Side-chain replacements in an antibody Fv against a cupin

The target was a cupin from Pseudomonadota: MRKSIRSRTFLTGAAALTLLVTTSSPVLADDGAAVEVLRTEELPGIPGKEAVMLTVTYPPGGSSMPHRHDAHVFVYVLEGSVVMQVDGEEPVTLRRGQTFHEKPSDVHRRSANASGTEPAKFLVFIVKDKGAPVSRPAE

The starting Fv, numbered sequentially along each chain, was: VH: QVQLQESGPGLVKPSQTLSLTCSFSGFSLDYSNVAVGWIRQPSGKGLEWLAYIFYDDEKRYNPSLKSRLTISKDTSKNQVSLKITSVTAADTAVYFCAKGDRAAIHYWGQGTLVTVSS VL: DIQMTQSTSSLSASVGDRVTITCRASQRINKNVAWYQQKPGKAVKLLIYYTSWLRSGVPSRFSGSGSGTDYTLTISSLQQEDFATYFCQQSHTETLTFGQGTKLEIK

Predicted structure:
Amino acid sequence: MRKSIRSRTFLTGAAALTLLVTTSSPVLADDGAAVEVLRTEELPGIPGKEAVMLTVTYPPGGSSMPHRHDAHVFVYVLEGSVVMQVDGEEPVTLRRGQTFHEKPSDVHRRSANASGTEPAKFLVFIVKDKGAPVSRPAE
Amino acid sequence: QVQLQESGPGLVKPSQTLSLTCSFSGFSLDYSNVAVGWIRQPSGKGLEWLAYIFYDDEKRYNPSLKSRLTISKDTSKNQVSLKITSVTAADTAVYFCAKGDRAAIHYWGQGTLVTVSS
Amino acid sequence: DIQMTQSTSSLSASVGDRVTITCRASQRINKNVAWYQQKPGKAVKLLIYYTSWLRSGVPSRFSGSGSGTDYTLTISSLQQEDFATYFCQQSHTETLTFGQGTKLEIK
Repeated sequence: MRKSIRSRTFLTGAAALTLLVTTSSPVLADDGAAVEVLRTEELPGIPGKEAVMLTVTYPPGGSSMPHRHDAHVFVYVLEGSVVMQVDGEEPVTLRRGQTFHEKPSDVHRRSANASGTEPAKFLVFIVKDKGAPVSRPAE
Repeated sequence: QVQLQESGPGLVKPSQTLSLTCSFSGFSLDYSNVAVGWIRQPSGKGLEWLAYIFYDDEKRYNPSLKSRLTISKDTSKNQVSLKITSVTAADTAVYFCAKGDRAAIHYWGQGTLVTVSS
Repeated sequence: DIQMTQSTSSLSASVGDRVTITCRASQRINKNVAWYQQKPGKAVKLLIYYTSWLRSGVPSRFSGSGSGTDYTLTISSLQQEDFATYFCQQSHTETLTFGQGTKLEIK
């Protein structure tokens, strides 16, 4: 059992758009991942939903336990390489600039740094139910 | 709570095979990069990493000891075992089971003393 | 194998002191260093990995730094509970190897 990723970031926005951005502490999993929430926004026109942008940093050898988001999740790799796999699909290795998508029904079986010697970092964009956790254990 | 508990014979005679078992709880060995393994420490001395086993049965061994080491797992019982063949007095140590990855050892058991003596 | 050398085997300091423990690798290891605390009768604790990544739950008085072959663990204000032996460990290769340990004795 572990870890869920829990985070909150508070930032102030630009004058043309009034933003209330919650601050958050990184949620450090026992597996060595760091999560930093960059932005949380309500989505006008899509009632009951909110969007979250966050980064995940894996130190060398780091990984996340199997988890699910119950949300649409988009990944963009910023540094290094990561292995991503949802249940029922083959694993893929993503390098800097490559992307990945998870559907609300997906179980994210593998999320791991592909390297034992170099860090990896990726941007995550999530469209989820307002107030729901960013992730929860797979089972 | 991650917990790791070592079980071993306490005393082993020279030239015999030392067998150790780790029973763990609070996680399953079923996702990538995470390993269970063994580290040892002779009395008053430093730490020596012995072996890791991963969920997909990938194994890594300390190359100076590889010819004498066998690590295995029983995923259904949440157990990992280590065998060391042809033991000598130099194998007398506290043996730790641990959960980690390729970079670091995140959780350690309390250790079990094994003495190799006639 | 990569050798990790902790040149100081024992170090004495007082509560409140800033303490630095050093570790040298036999080759460049690209910041792939972890630090552990061992106390008698207690499970070994991981403090820091990848040179400076502080593990969750470890007090902020612990920090790590270094590059190339030279790495340090720093305790900014020594507390009585910090009496322990400290080990560095490299993970640059597939073999994890440890320094010999530095025993920190509090006066």

All structures and binding outcomes here came from prediction, and none was measured.

The first mutant, VH Ala104→Arg, was predicted to boost binding and became the reference. Alanine at this CDR-H3 position had made no consistent contact, whereas arginine, in a shifted pose, grazed target Asp31, Gly32, Pro59 and Gly62. Its reach and its positive charge near an aspartate may have helped, although no salt bridge appeared.

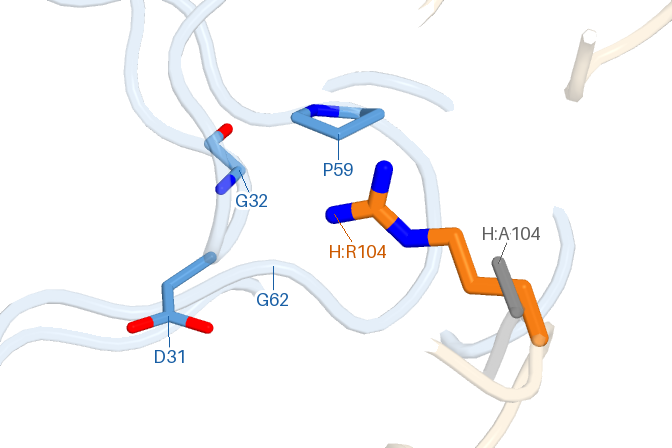
VH Ala104→Arg, with the old side chain in gray, the new one in orange, and target Asp31, Gly32, Pro59 and Gly62 in blue. Throughout, dashed lines are the polar contacts of just the one model drawn; the discussion ignores those that don't recur across predictions.

VL Asn32→Pro, in CDR-L1, gave a large predicted loss. The asparagine had rested against target Thr117 and hydrogen-bonded to its backbone, and with proline the complex could not be modelled reliably. Proline has no polar side-chain group to make that bond, and its ring may also have distorted the loop.

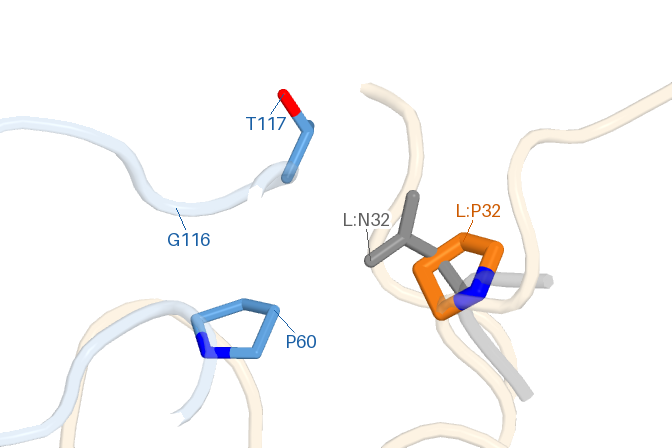
VL Asn32→Pro beside target Pro60, Gly116 and Thr117.

At the same position, VL Asn32→Phe was expected to be a much weaker binder. No dependable binding mode emerged. Phenylalanine also forfeits the hydrogen bond to target Thr117, and was probably too bulky for a spot so close to the target's main chain.

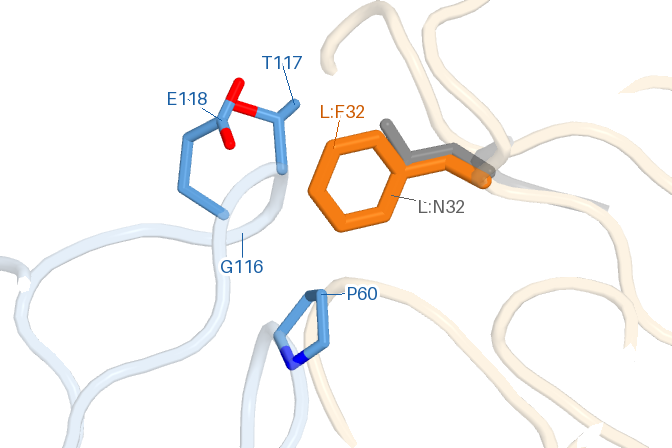
VL Asn32→Phe laid onto the reference pose, with target Pro60, Gly116, Thr117 and Glu118.

VL Asn30→Ile was predicted to diminish binding sharply. This CDR-L1 asparagine had hydrogen-bonded to target Glu118, and the mutant's placement was uncertain. A branched hydrocarbon offers nothing to a carboxylate, and may also have suited the loop's backbone poorly.

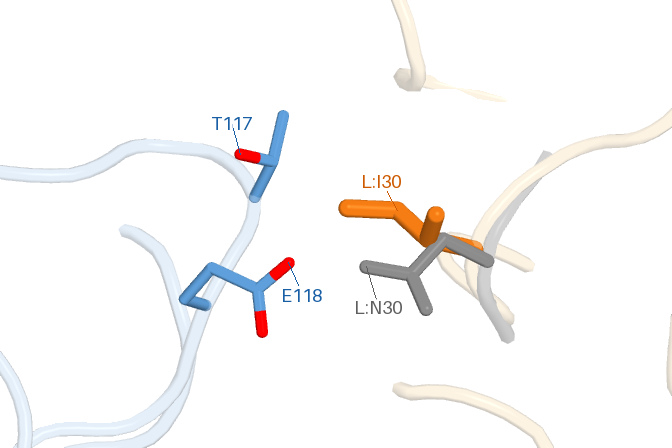
VL Asn30→Ile superposed on the reference pose, with target Thr117 and Glu118.

In CDR-L2, VL Tyr50→Thr was expected to reduce affinity severely. The tyrosine had lain against target Pro60 and Pro119, and the mutant found no convincing fit. Aromatic faces pair well with proline rings, and threonine was presumably too small to cover them.

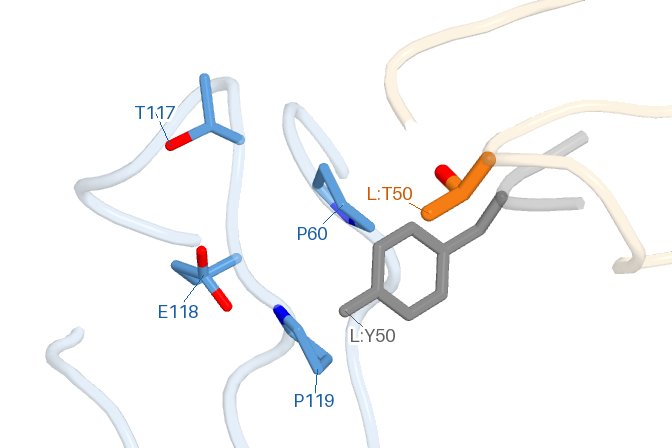
VL Tyr50→Thr with target Pro60, Thr117, Glu118 and Pro119.

VH Arg104→Lys brought a predicted gain and was carried forward as the reference. Where arginine had only brushed the surface, lysine hydrogen-bonded to the backbone of target Pro60. In this pose, an amine directed at a carbonyl was apparently worth more than the arginine's glancing contacts.

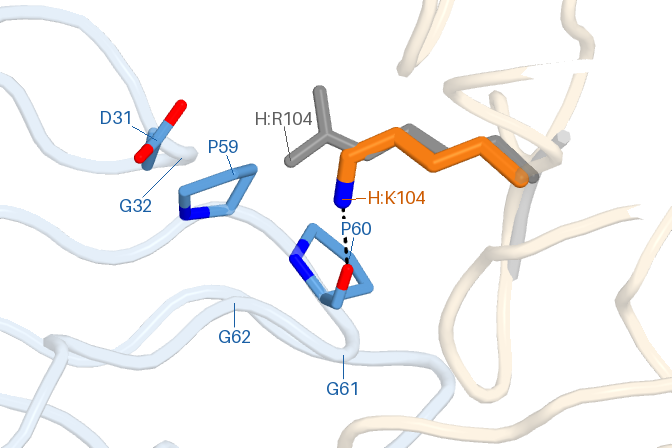
VH Arg104→Lys with target Asp31, Gly32 and the stretch from Pro59 to Gly62.

VH Tyr55→Trp, in CDR-H2, left predicted binding about the same and was not kept. Tyrosine had both leaned on target Arg110 and hydrogen-bonded to it, while tryptophan retained only the packing. Either the bond mattered little or the broader ring made up for it.

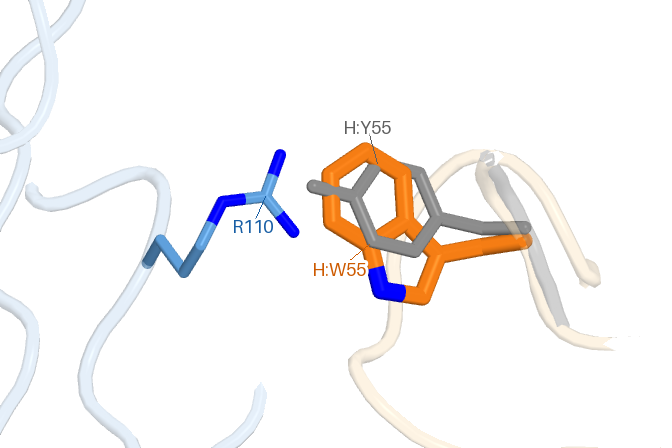
VH Tyr55→Trp beside target Arg110, with the reference laid onto the mutant's pose.

The double mutant VH Val34→Thr and VH Tyr55→Val was expected to bind about as well as the reference, which stayed in place. VH position 34 lost a faint contact with target Ser63, and VH Val55 no longer engaged target Arg110. Unless the replacements offset each other, the tyrosine's whole interaction with that arginine was dispensable, however attractive it looked.

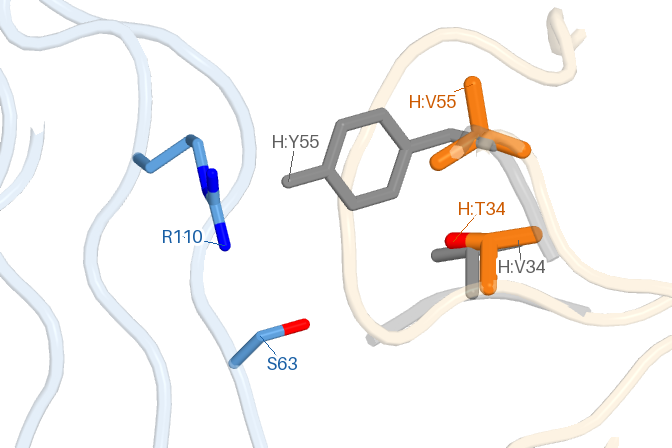
VH Val34→Thr and VH Tyr55→Val with target Ser63 and Arg110.

VL Tyr50→Phe made no appreciable difference to predicted affinity, and tyrosine was retained. Phenylalanine covered target Pro60 and Pro119 just as tyrosine had. Set beside the threonine mutant, this suggested that the ring did the work and the hydroxyl added little.

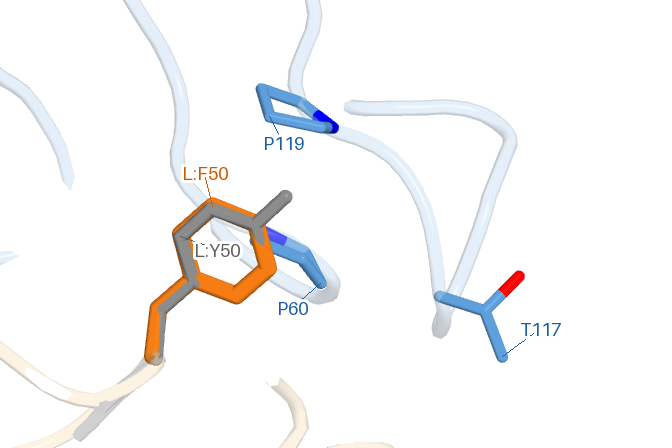
VL Tyr50→Phe with target Pro60, Thr117 and Pro119.

VL Asn30→Val produced a heavy predicted loss. Valine could not replace the hydrogen bond to target Glu118, and the Fv had no well-defined position on the target. Like isoleucine, valine is nonpolar and branched at the beta carbon, and either property could have been responsible.

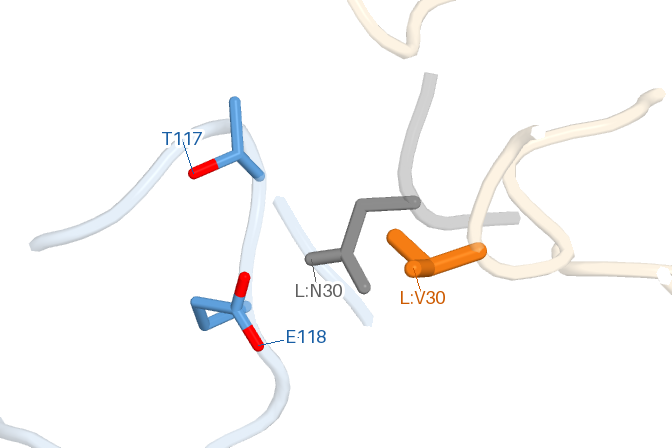
VL Asn30→Val near target Thr117 and Glu118.

The next mutant combined VH Lys104→Arg with the framework replacement VL Tyr49→Pro. It was expected to enhance affinity and became the reference. The pose shifted, and VH Arg104 now made the bond to the target Pro60 backbone that lysine had made, while also lying against target Pro59. VL position 49 moved from target Pro59 to target Leu28. Nearby, VL Ser52 gained a hydrogen bond to target Ser25, and VL Trp53 spread onto target Ser25 and Pro26. In exchange, VH Asn33 lost its bonds to the backbone of target Gly61, Gly62 and Asn113.

This sequence differed from the first mutant only by VL Pro49, so the proline accounted for the advantage over that design. Removing the bulky tyrosine plausibly let CDR-L2 settle along the target's Ser25 to Leu28 segment and left room for the arginine at target Pro59. Whether lysine would have served equally well alongside the proline was not tested.

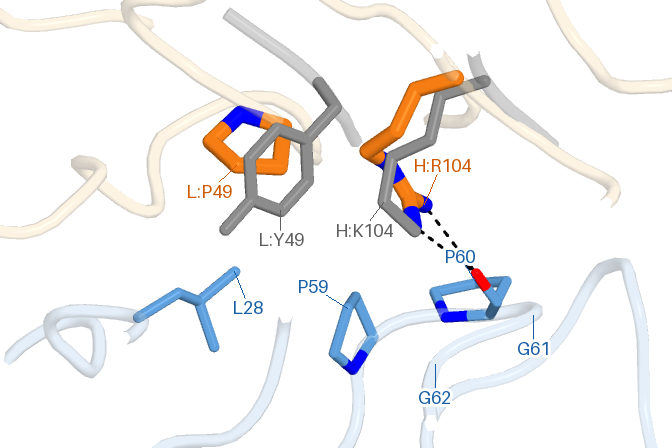
VH Lys104→Arg and VL Tyr49→Pro with target Leu28, Pro59, Pro60, Gly61 and Gly62.

VH Tyr31→Arg together with VL Asn30→Gly was predicted to leave binding essentially unchanged, and neither was adopted. The tyrosine's packing against target Arg109 gave way to a close approach of like charges. Glycine only skimmed target Thr117, where asparagine had bonded to that residue's backbone and to target Glu118. Elsewhere, VH Ser32 met target Met65 and VH Lys99 formed a salt bridge with target Asp31, which may have compensated. The tolerance of glycine hinted that isoleucine and valine had suffered from their shape more than from lost hydrogen bonds, since glycine and asparagine both adopt backbone angles that beta-branched residues resist. The different reference and the accompanying replacement kept that reading tentative.

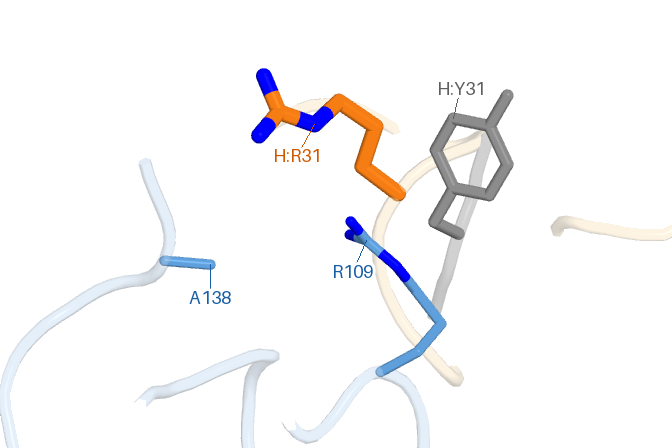
VH Tyr31→Arg with target Arg109 and Ala138.

Pairing VH Asp101→Asn with VH His106→Gln in CDR-H3 was predicted to diminish binding. Asparagine kept the aspartate's contact with target Gly61 and added hydrogen bonds to its backbone and to target Asp31. Glutamine also bonded to target Asp31, where histidine had only grazed target Asp30 and Gly32, and VH Arg104 gained a salt bridge to target Asp31. But the pose moved, separating VL Pro49 from target Leu28, and VL Ser52 and Trp53 from target Ser25. The new polar contacts apparently did not repay the loosened VL grip, though the cost could not be assigned to either replacement.

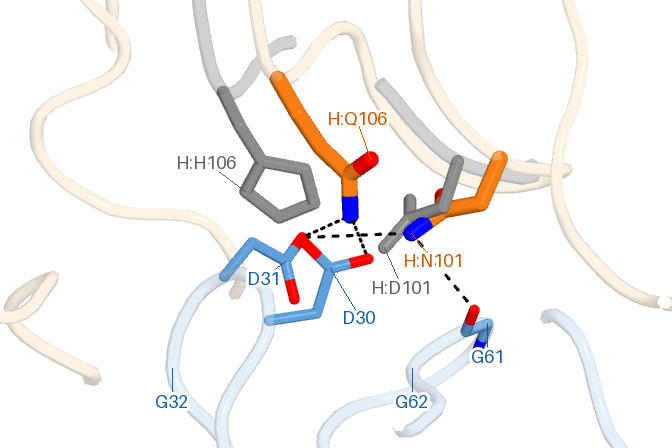
VH Asp101→Asn and VH His106→Gln with target Asp30, Asp31, Gly32, Gly61 and Gly62.

The mutant carrying VH His106→Ala and VL Leu54→His was expected to be a weaker binder. Alanine gave up the light contacts with target Asp30 and Gly32. VL His54 preserved leucine's main-chain bond with target Leu28, added one with target Pro26 and touched target Val27, while VL Ser52 and Trp53 gained contacts with target Ser25 and Tyr58, respectively. VL Arg55, however, lost its bond to the backbone of target Asp30. The contacts did not clearly explain the outcome. This mutant and the previous one both removed VH His106, but neither isolated its role.

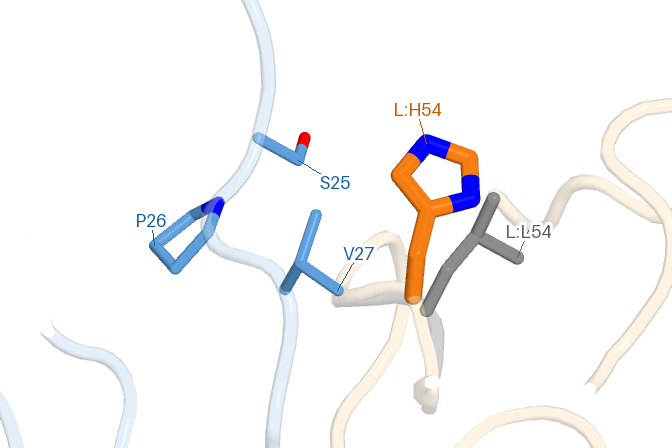
VL Leu54→His alongside target Ser25, Pro26 and Val27.

VH Ala103→Ser was neutral for predicted binding, so alanine stayed. A marginal contact with target Pro60 became a hydrogen bond to its backbone. A hydroxyl must give up water to make such a bond, and the exchange may simply have broken even.

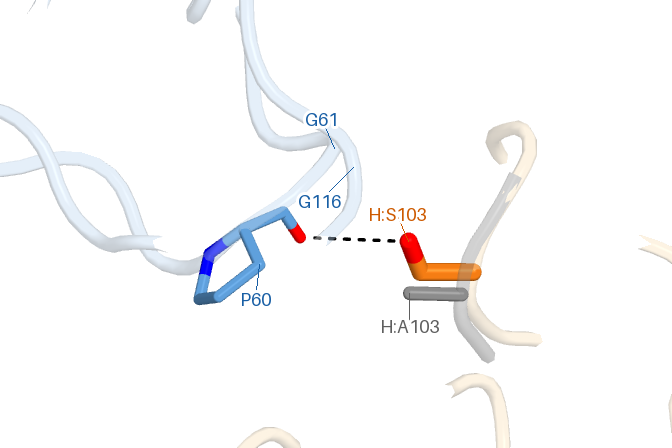
VH Ala103→Ser with target Pro60, Gly61 and Gly116.

VL Tyr50→Ile was expected to reduce affinity greatly. In the reference the tyrosine spanned target Pro59, Pro60 and Pro119, and with isoleucine no trustworthy complex was obtained. Since phenylalanine had been tolerated and threonine had not, the position seemed to need a flat aromatic ring, with hydrophobicity alone insufficient.

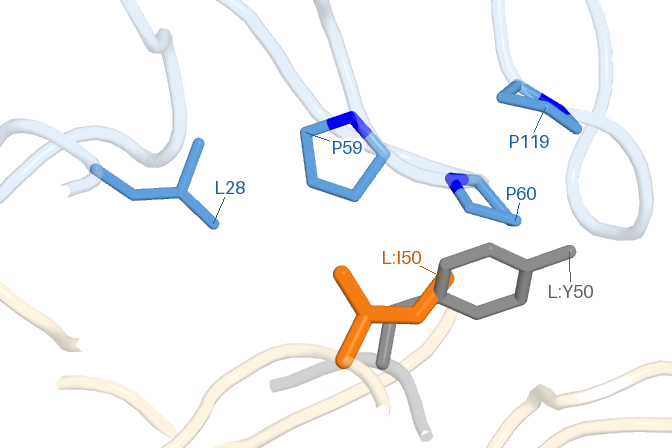
VL Tyr50→Ile with target Leu28, Pro59, Pro60 and Pro119.

VL Asn32→Gln led to a predicted loss. Glutamine still lay against target Thr117, but its hydrogen bond moved from that residue's backbone to the backbone of target Gly116. A new bond between VH Ser32 and target Arg110 did not make up the difference. Keeping the amide was less damaging than proline or phenylalanine had been, yet the extra methylene probably overshot the spacing that suited asparagine.

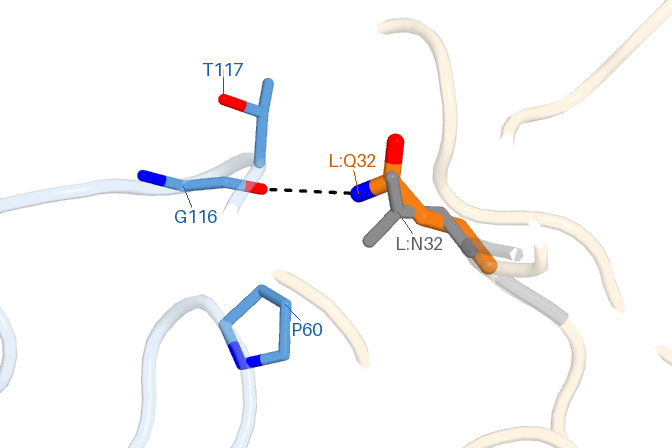
VL Asn32→Gln with target Pro60, Gly116 and Thr117.

The best design overall differed from the start by VH Ala104→Arg and VL Tyr49→Pro. It was expected to be a far stronger binder than the starting Fv, and its interface was modelled with confidence. Its sequence was: VH: QVQLQESGPGLVKPSQTLSLTCSFSGFSLDYSNVAVGWIRQPSGKGLEWLAYIFYDDEKRYNPSLKSRLTISKDTSKNQVSLKITSVTAADTAVYFCAKGDRARIHYWGQGTLVTVSS VL: DIQMTQSTSSLSASVGDRVTITCRASQRINKNVAWYQQKPGKAVKLLIPYTSWLRSGVPSRFSGSGSGTDYTLTISSLQQEDFATYFCQQSHTETLTFGQGTKLEIK

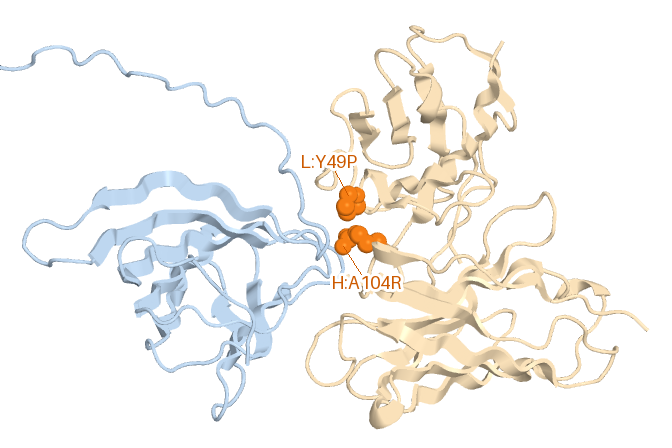
The whole final complex, with the target in pale blue, the Fv in pale orange and the side chains that differ from the start as orange spheres.

Taken together, the predictions favored a binder that held the target's loops mainly through VL, covering prolines with rings and meeting exposed backbone with polar groups. They favored tyrosine or phenylalanine at VL position 50, over target Pro59, Pro60 and Pro119, and asparagine at VL position 32, against target Thr117. Proline was preferred to tyrosine at VL position 49, with VL Ser52 to Ser56 running along target Ser25 to Asp30. In that stretch VL Trp53 packed broadly and VL Arg55 formed a salt bridge with target Asp30, though neither was varied. From VH, the predictions favored a long, basic side chain at position 104 that could reach the backbone of target Pro60, while VH positions 55 and 103 appeared more forgiving.

The predictions argued against beta-branched residues at VL positions 30 and 50, and against proline or a larger side chain at VL position 32. They also suggested caution in replacing VH His106, and in adding hydrogen bonds around target Asp31 at the expense of the VL hold on target Ser25 and Leu28.